The target is the phosphatase PP6R2 from Amniota.

Target sequence: MFWKFDLNTTSHVDKLLDKEDVTLHELMDEDDILQECKAQNRKLLDFLCQQHCMEELVNLITHEPPVDMDEKVHVIFSMCCICKTCCFR

Starting binder: MDVALRFVDLLLKAIPDDEEERELLRRARRAIEEGNPEALRALIDHVEEEAEREARRERNRRRRLRLRVIVDILKAALAVIARRQNQ

Structure prediction before any mutation:
Amino acid sequence: MFWKFDLNTTSHVDKLLDKEDVTLHELMDEDDILQECKAQNRKLLDFLCQQHCMEELVNLITHEPPVDMDEKVHVIFSMCCICKTCCFR
Amino acid sequence: MDVALRFVDLLLKAIPDDEEERELLRRARRAIEEGNPEALRALIDHVEEEAEREARRERNRRRRLRLRVIVDILKAALAVIARRQNQ
Repeated sequence: MFWKFDLNTTSHVDKLLDKEDVTLHELMDEDDILQECKAQNRKLLDFLCQQHCMEELVNLITHEPPVDMDEKVHVIFSMCCICKTCCFR
Repeated sequence: MDVALRFVDLLLKAIPDDEEERELLRRARRAIEEGNPEALRALIDHVEEEAEREARRERNRRRRLRLRVIVDILKAALAVIARRQNQ
């Protein structure tokens, strides 16, 4: 149940994406990261598909994955592949 | 396709010395490049079986996670190819 706020609200993920120096780690720590990926948040997916972010994601699953990241990783890899493949045209 | 292929290539560079997993990744790259839905479905089934065996072993969490990620990439590529074929 939502409380009444100003009708112009922005998600915390969107606020982080407006920063000049946002990191993959900051985004993955957010509670709503999965919801934003599943909603196909364009700014989020454009950030995640940068080469350095893709390299970090691969490094997480090959070297030192955090124990509680399994579900987030699955959603992120899947949505990046679906959205960029479709939208790249 | 472009993101899926980039992830596969990054995984091939980064995974530990595991020739079975490297061969799965090479098969994934070929299937994605060819846009062959039958090859993708067959490979998805194969990798899902391997991921389930690894989950039951509970001995290599990283390999289990990587196998699941390979499935995610393949399913995403298949979904895109299926949408293009329905246009």

All structures and changes in binding described here are computational predictions, not experimental observations.

## Variant 1

Do you think V3Q/L10K/L65I/R68T pushes the starting binder's predicted affinity up or down?

Result: Down, so the starting design remains the baseline. In the binder's first helix, Val3 packs against target Cys49, Cys80, Cys81 and Lys84, whereas Gln3 keeps only Lys84. Lys10 trades leucine's contact with target Met54 for a hydrogen bond to Gln51 and a salt bridge to Glu55. In the fourth helix, Ile65 loses target Ile61, while Thr68 settles against His74. Lost hydrophobic packing may outweigh the polar gains, though no single change can be blamed.

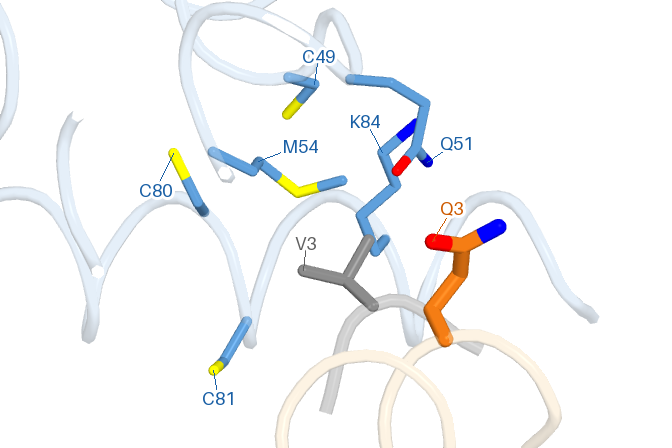
V3Q near target Cys49, Cys80, Cys81 and Lys84, with the old side chain gray, the new one orange and target residues blue. Dashes in these pictures mark polar contacts in a single prediction; some don't hold up in repeat predictions, and the text doesn't count them.

## Variant 2

Does L65D make the binder stickier to the target in the model?

Result: No, far less sticky, and the baseline stays. Binder Leu65 rests on target Ile61 and Asp70, but with aspartate no reliable bound arrangement emerges. A likely reason is that it removes hydrophobic surface and puts a negative charge near Asp70.

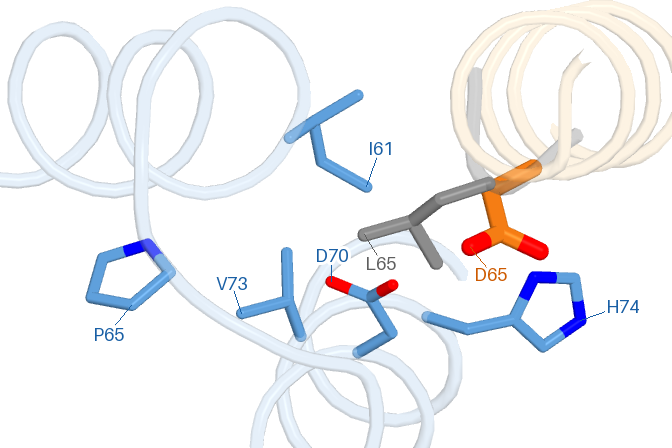
L65D with target Ile61, Asp70 and His74.

## Variant 3

Is L11E predicted to be a weaker or stronger partner for the target?

Result: Much weaker, and it is set aside. Leu11, in the binder's first helix, lies against target Val58 and Ile61. With glutamate the model cannot place the binder confidently, probably because these nonpolar side chains offer nothing to offset burying a charge.

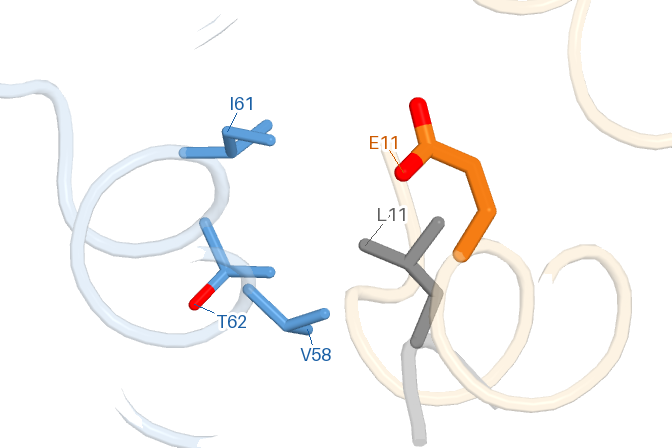
L11E beside target Val58, Ile61 and Thr62.

## Variant 4

Would you expect R61N to move the computed affinity up or down?

Result: Neither, it seems, so the baseline keeps its arginine. Neither Arg61 nor Asn61, in the binder's fourth helix, holds a lasting contact with the target, which fits the lack of effect.

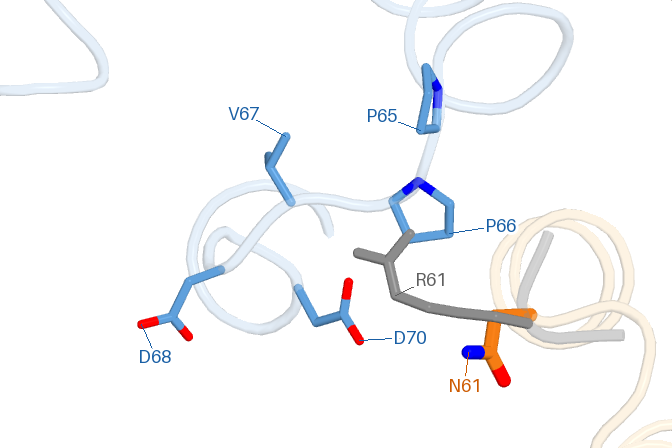
R61N near target Pro65, Val67 and Asp70.

## Variant 5

Is the binder predicted to be stickier with L11D?

Result: No, much less sticky, and Leu11 is retained. Like glutamate, aspartate yields no trustworthy complex. Both acids fare badly despite their different lengths, suggesting that target Val58 and Ile61 need a hydrophobic partner.

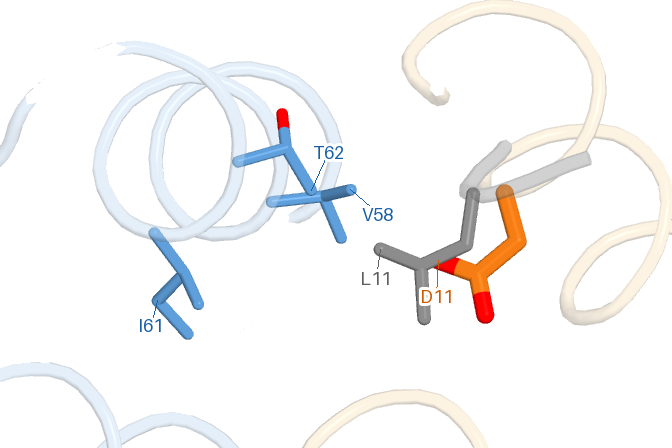
L11D beside target Val58, Ile61 and Thr62.

## Variant 6

Is F7W/I73V/A76K/R84E a weaker or stronger partner in the prediction?

Result: Weaker, and none of the changes is kept. Binder Phe7 nestles among target Met54, Leu57, Phe77, Cys80 and Cys81; the bulkier tryptophan gains Val58 but loses Cys80. The shorter Val73 only grazes target Cys81, where isoleucine packs. Lys76 keeps alanine's contacts and adds hydrogen bonds to the backbone of target Cys81 and Cys83, while Glu84 gives up arginine's faint touch on Thr85 and Arg89. A poorer fit around the cysteines is plausible, but the effects cannot be separated.

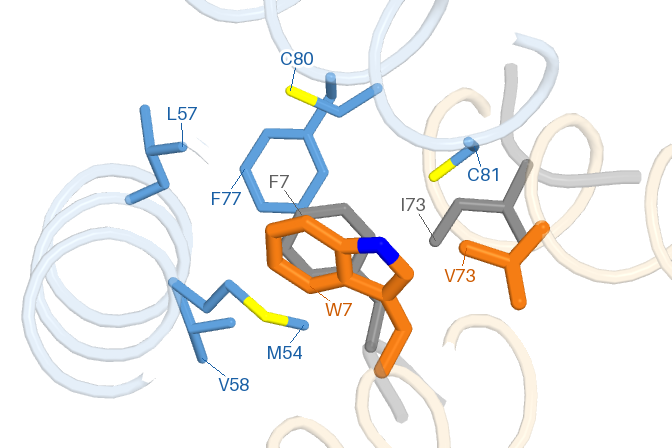
F7W/I73V with target Met54, Leu57, Val58, Phe77, Cys80 and Cys81.

## Variant 7

In your view, does A76G raise or lower the predicted affinity?

Result: It raises it greatly, and this variant becomes the baseline. Ala76, in the binder's fourth helix, presses on target Cys81 and Ile82, which glycine merely brushes. Binder Arg83 gains a hydrogen bond to the Ile82 backbone, while Met1 lets go of target Thr85 and Val3 of Cys49. Removing the methyl group may let the helix sit more comfortably, although the contacts alone do not explain so large a gain.

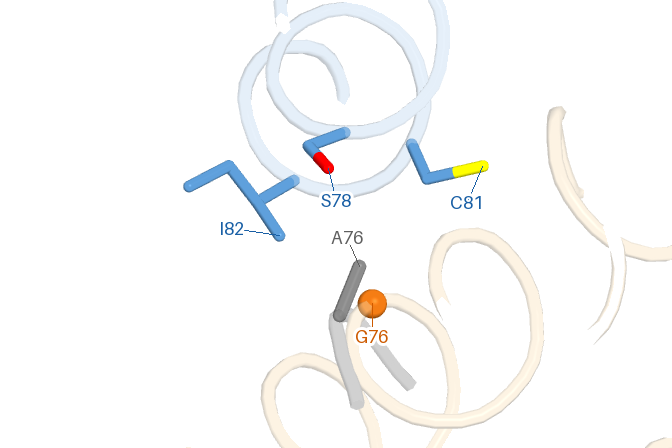
A76G facing target Ser78, Cys81 and Ile82.

## Variant 8

Does adding D72H make the modelled binder stickier?

Result: No, far less sticky, so the A76G baseline stands. Asp72, in the binder's fourth helix, packs against target His74 and hydrogen-bonds to it. Histidine touches His74 and Ser78 but loses that bond. Its larger ring may fit poorly here, and it lacks the negative charge that can favor a neighboring histidine.

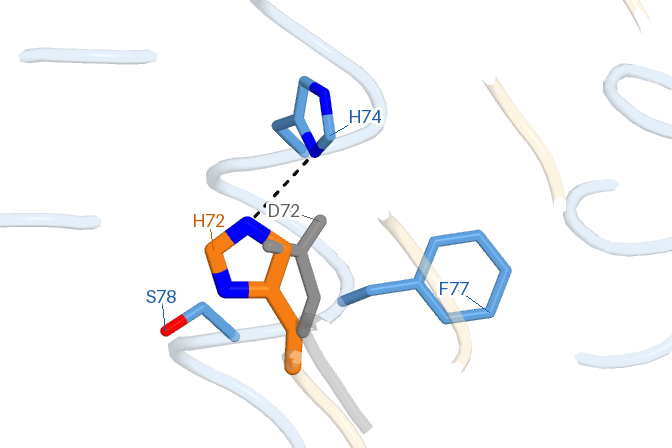
D72H next to target His74, Phe77 and Ser78.

## Variant 9

Should R6M give a weaker or stronger partner, according to the model?

Result: Apparently neither, and the baseline is unchanged. Arg6, in the binder's first helix, hydrogen-bonds to target Gln51 and the Cys49 backbone and leans on Met54. Methionine keeps only the Met54 contact, suggesting that the bonds add little, perhaps because water competes for them.

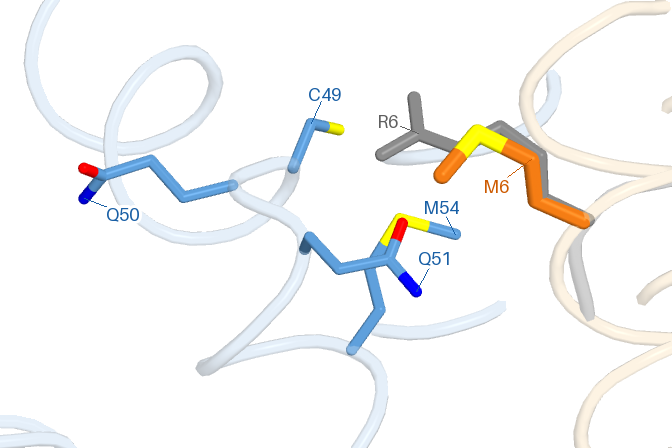
R6M with target Cys49, Gln51 and Met54.

## Variant 10

Which way do you think R6H shifts the predicted affinity?

Result: Neither way, it seems, and Arg6 stays. Binder His6 loses the bond to the target's Cys49 backbone but bonds to Gln51 and packs against Gln51 and Met54. Keeping the Gln51 bond brings no evident advantage over methionine.

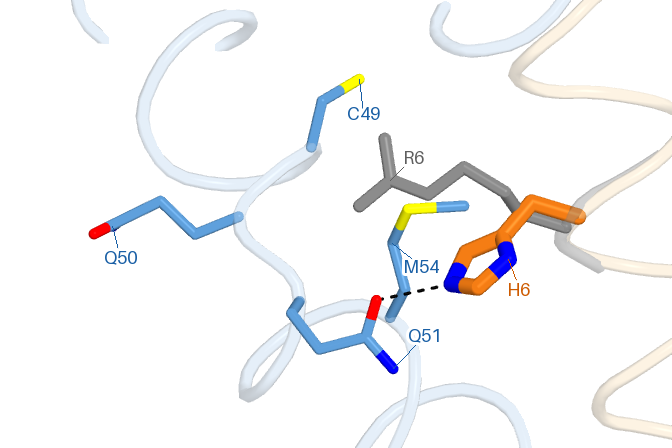
R6H with target Cys49, Gln51 and Met54.

## Variant 11

Does R62K/R68K/D72A/A79E increase the binder's predicted stickiness?

Result: No, it is about equally sticky and is not adopted. Along the binder's fourth helix, Lys62 and Lys68 replace glancing arginine contacts with hydrogen bonds to the backbone of target His63 and Asp70, respectively. Glu79 packs on target Ile82, which alanine hardly reaches. Ala72 touches His74 and Ser78 without a hydrogen bond, and binder Leu65 loses target Ile61. Gains and losses may cancel; in this combination, at least, Asp72 is dispensable.

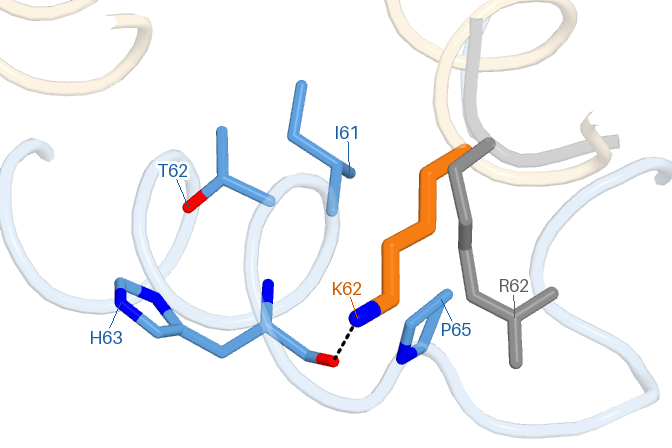
R62K near target Ile61, His63 and Pro65.

## Variant 12

Is the R6K variant expected to be a weaker or stronger partner?

Result: Apparently neither, so the baseline holds. Binder Lys6 keeps the positive charge and the packing on target Met54, but none of arginine's hydrogen bonds. Every residue tried here touches Met54, which may be all this position needs.

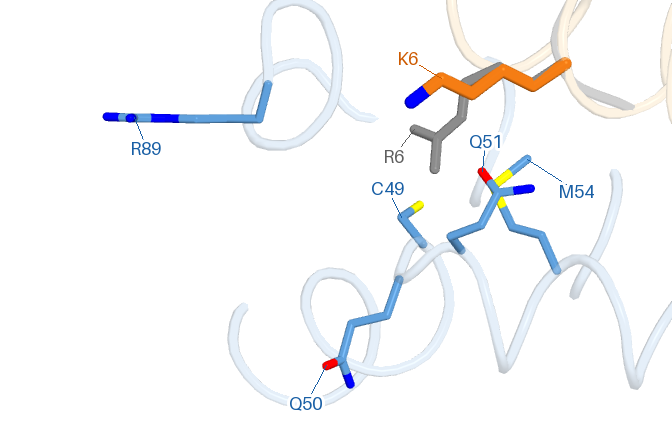
R6K with target Cys49, Gln51 and Met54.

## Variant 13

Would you guess that D72N nudges the modelled affinity up or down?

Result: Down, and Asp72 is kept. Binder Asn72 still hydrogen-bonds to target His74, but lacks aspartate's charge and no longer packs against the ring. The bond alone is evidently not enough. Charge or close fit may matter, though the tolerated combination containing Ala72 argues against a strict need for an acid.

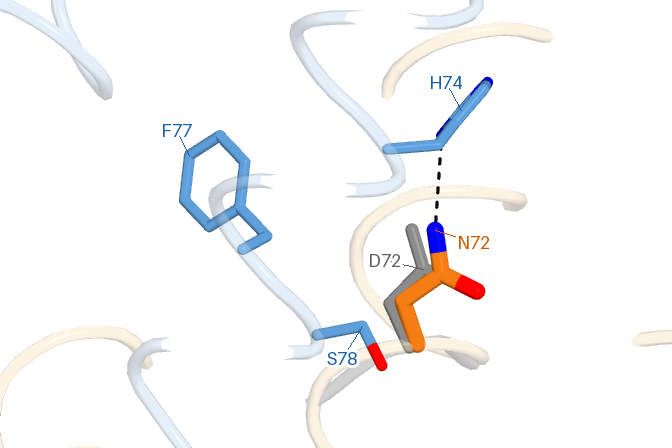
D72N next to target His74, Phe77 and Ser78.

## Variant 14

Does the model find A4P/N60S/R62V/A79M stickier to the target?

Result: Yes, stickier, and these changes join A76G in the new baseline. Binder Pro4 and Met79 pack on target Cys81 and Ile82, respectively, which the alanines scarcely touch. Val62 exchanges arginine's light contact with target Pro65 for packing on Ile61, His63 and Glu64. Loop position 60 makes no steady target contact with either residue. Binder Arg61 now forms a salt bridge to target Glu64, while Ala14 leaves Thr62. Added nonpolar packing probably helps, but the credit belongs to the set.

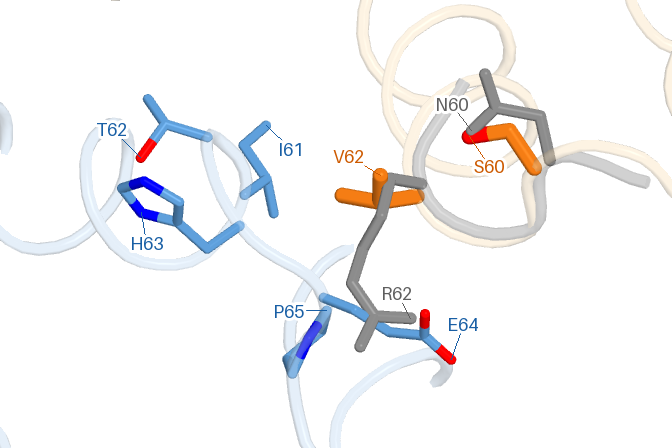
R62V/N60S near target Ile61, His63, Glu64 and Pro65.

## Variant 15

Is V3I/P4L/V62G/R83L computed to be a weaker or stronger partner?

Result: Far weaker, leaving the baseline in place. Binder Ile3 shifts from valine's target contacts, Cys80, Cys81 and Cys86, to Cys49, Met54 and Thr85, while Leu4 keeps proline's contact with Cys81. Gly62 loses most of valine's packing. Leu83 touches target Cys86 and removes a like charge near Lys84, but gives up the hydrogen bond to the Ile82 backbone. Disruption at both ends of the interface may explain the drop, though no change is isolated.

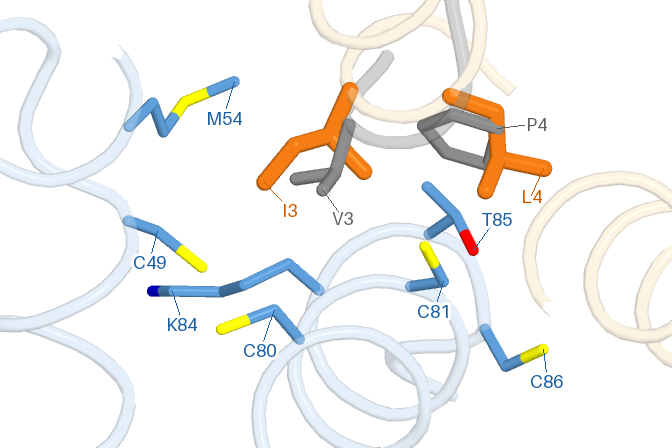
V3I/P4L with target Cys49, Met54, Cys80, Cys81, Thr85 and Cys86.

## Variant 16

What is your call on I73M: does predicted affinity go up or down?

Result: Sharply down, so Ile73 stays. In the binder's fourth helix, isoleucine packs on target Phe77 and Cys81, whereas methionine keeps only Cys81. Binder Phe7 also loses target Leu57 and Cys80. Both residues at position 73 are hydrophobic, so the loss probably reflects shape: isoleucine's branched side chain may fill the space and support Phe7 better.

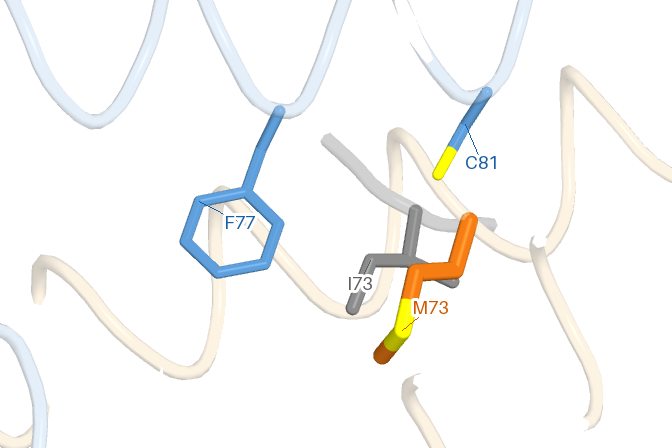
I73M against target Phe77 and Cys81.

## What the target wants

The best design overall is variant 14, which carries A4P/N60S/R62V/A76G/A79M and is predicted to bind far better than the starting design.

Final binder: MDVPLRFVDLLLKAIPDDEEERELLRRARRAIEEGNPEALRALIDHVEEEAEREARRERSRVRRLRLRVIVDILKGALMVIARRQNQ

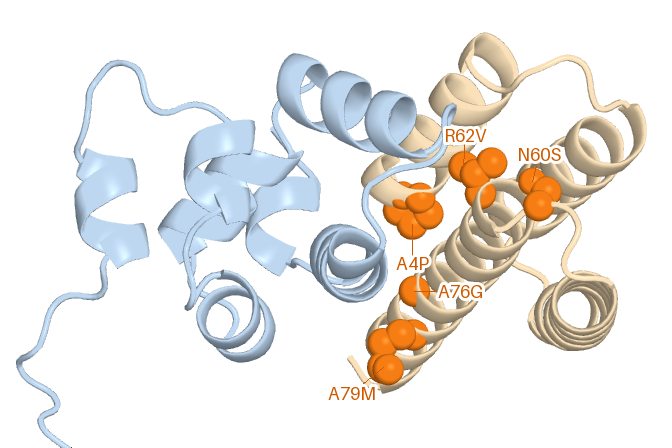
The final complex, with the target pale blue, the binder pale orange and side chains that differ from the start as orange spheres.

The predictions favor a closely fitted hydrophobic face across the binder's first and fourth helices. Phe7, Leu10 and Leu11 cover the target surface around Met54, Val58 and Ile61, with Val3 against Cys80 and Cys81. Leu65, Val69 and Ile73 continue this packing over target Ile61, Phe77 and Cys81. Single changes give the firmest support to leucine at binder positions 11 and 65 and isoleucine at 73.

The model also prefers glycine to alanine at binder position 76, facing target Cys81 and Ile82, and aspartate to asparagine or histidine at 72, beside target His74. Pro4, Val62 and Met79 add nonpolar contacts but are supported only as a group that includes Ser60. Position 6 accepts varied side chains that reach target Met54.

The predictions argue against acids at binder positions 11 and 65, methionine at 73, and counting on extra hydrogen bonds to make up for lost packing.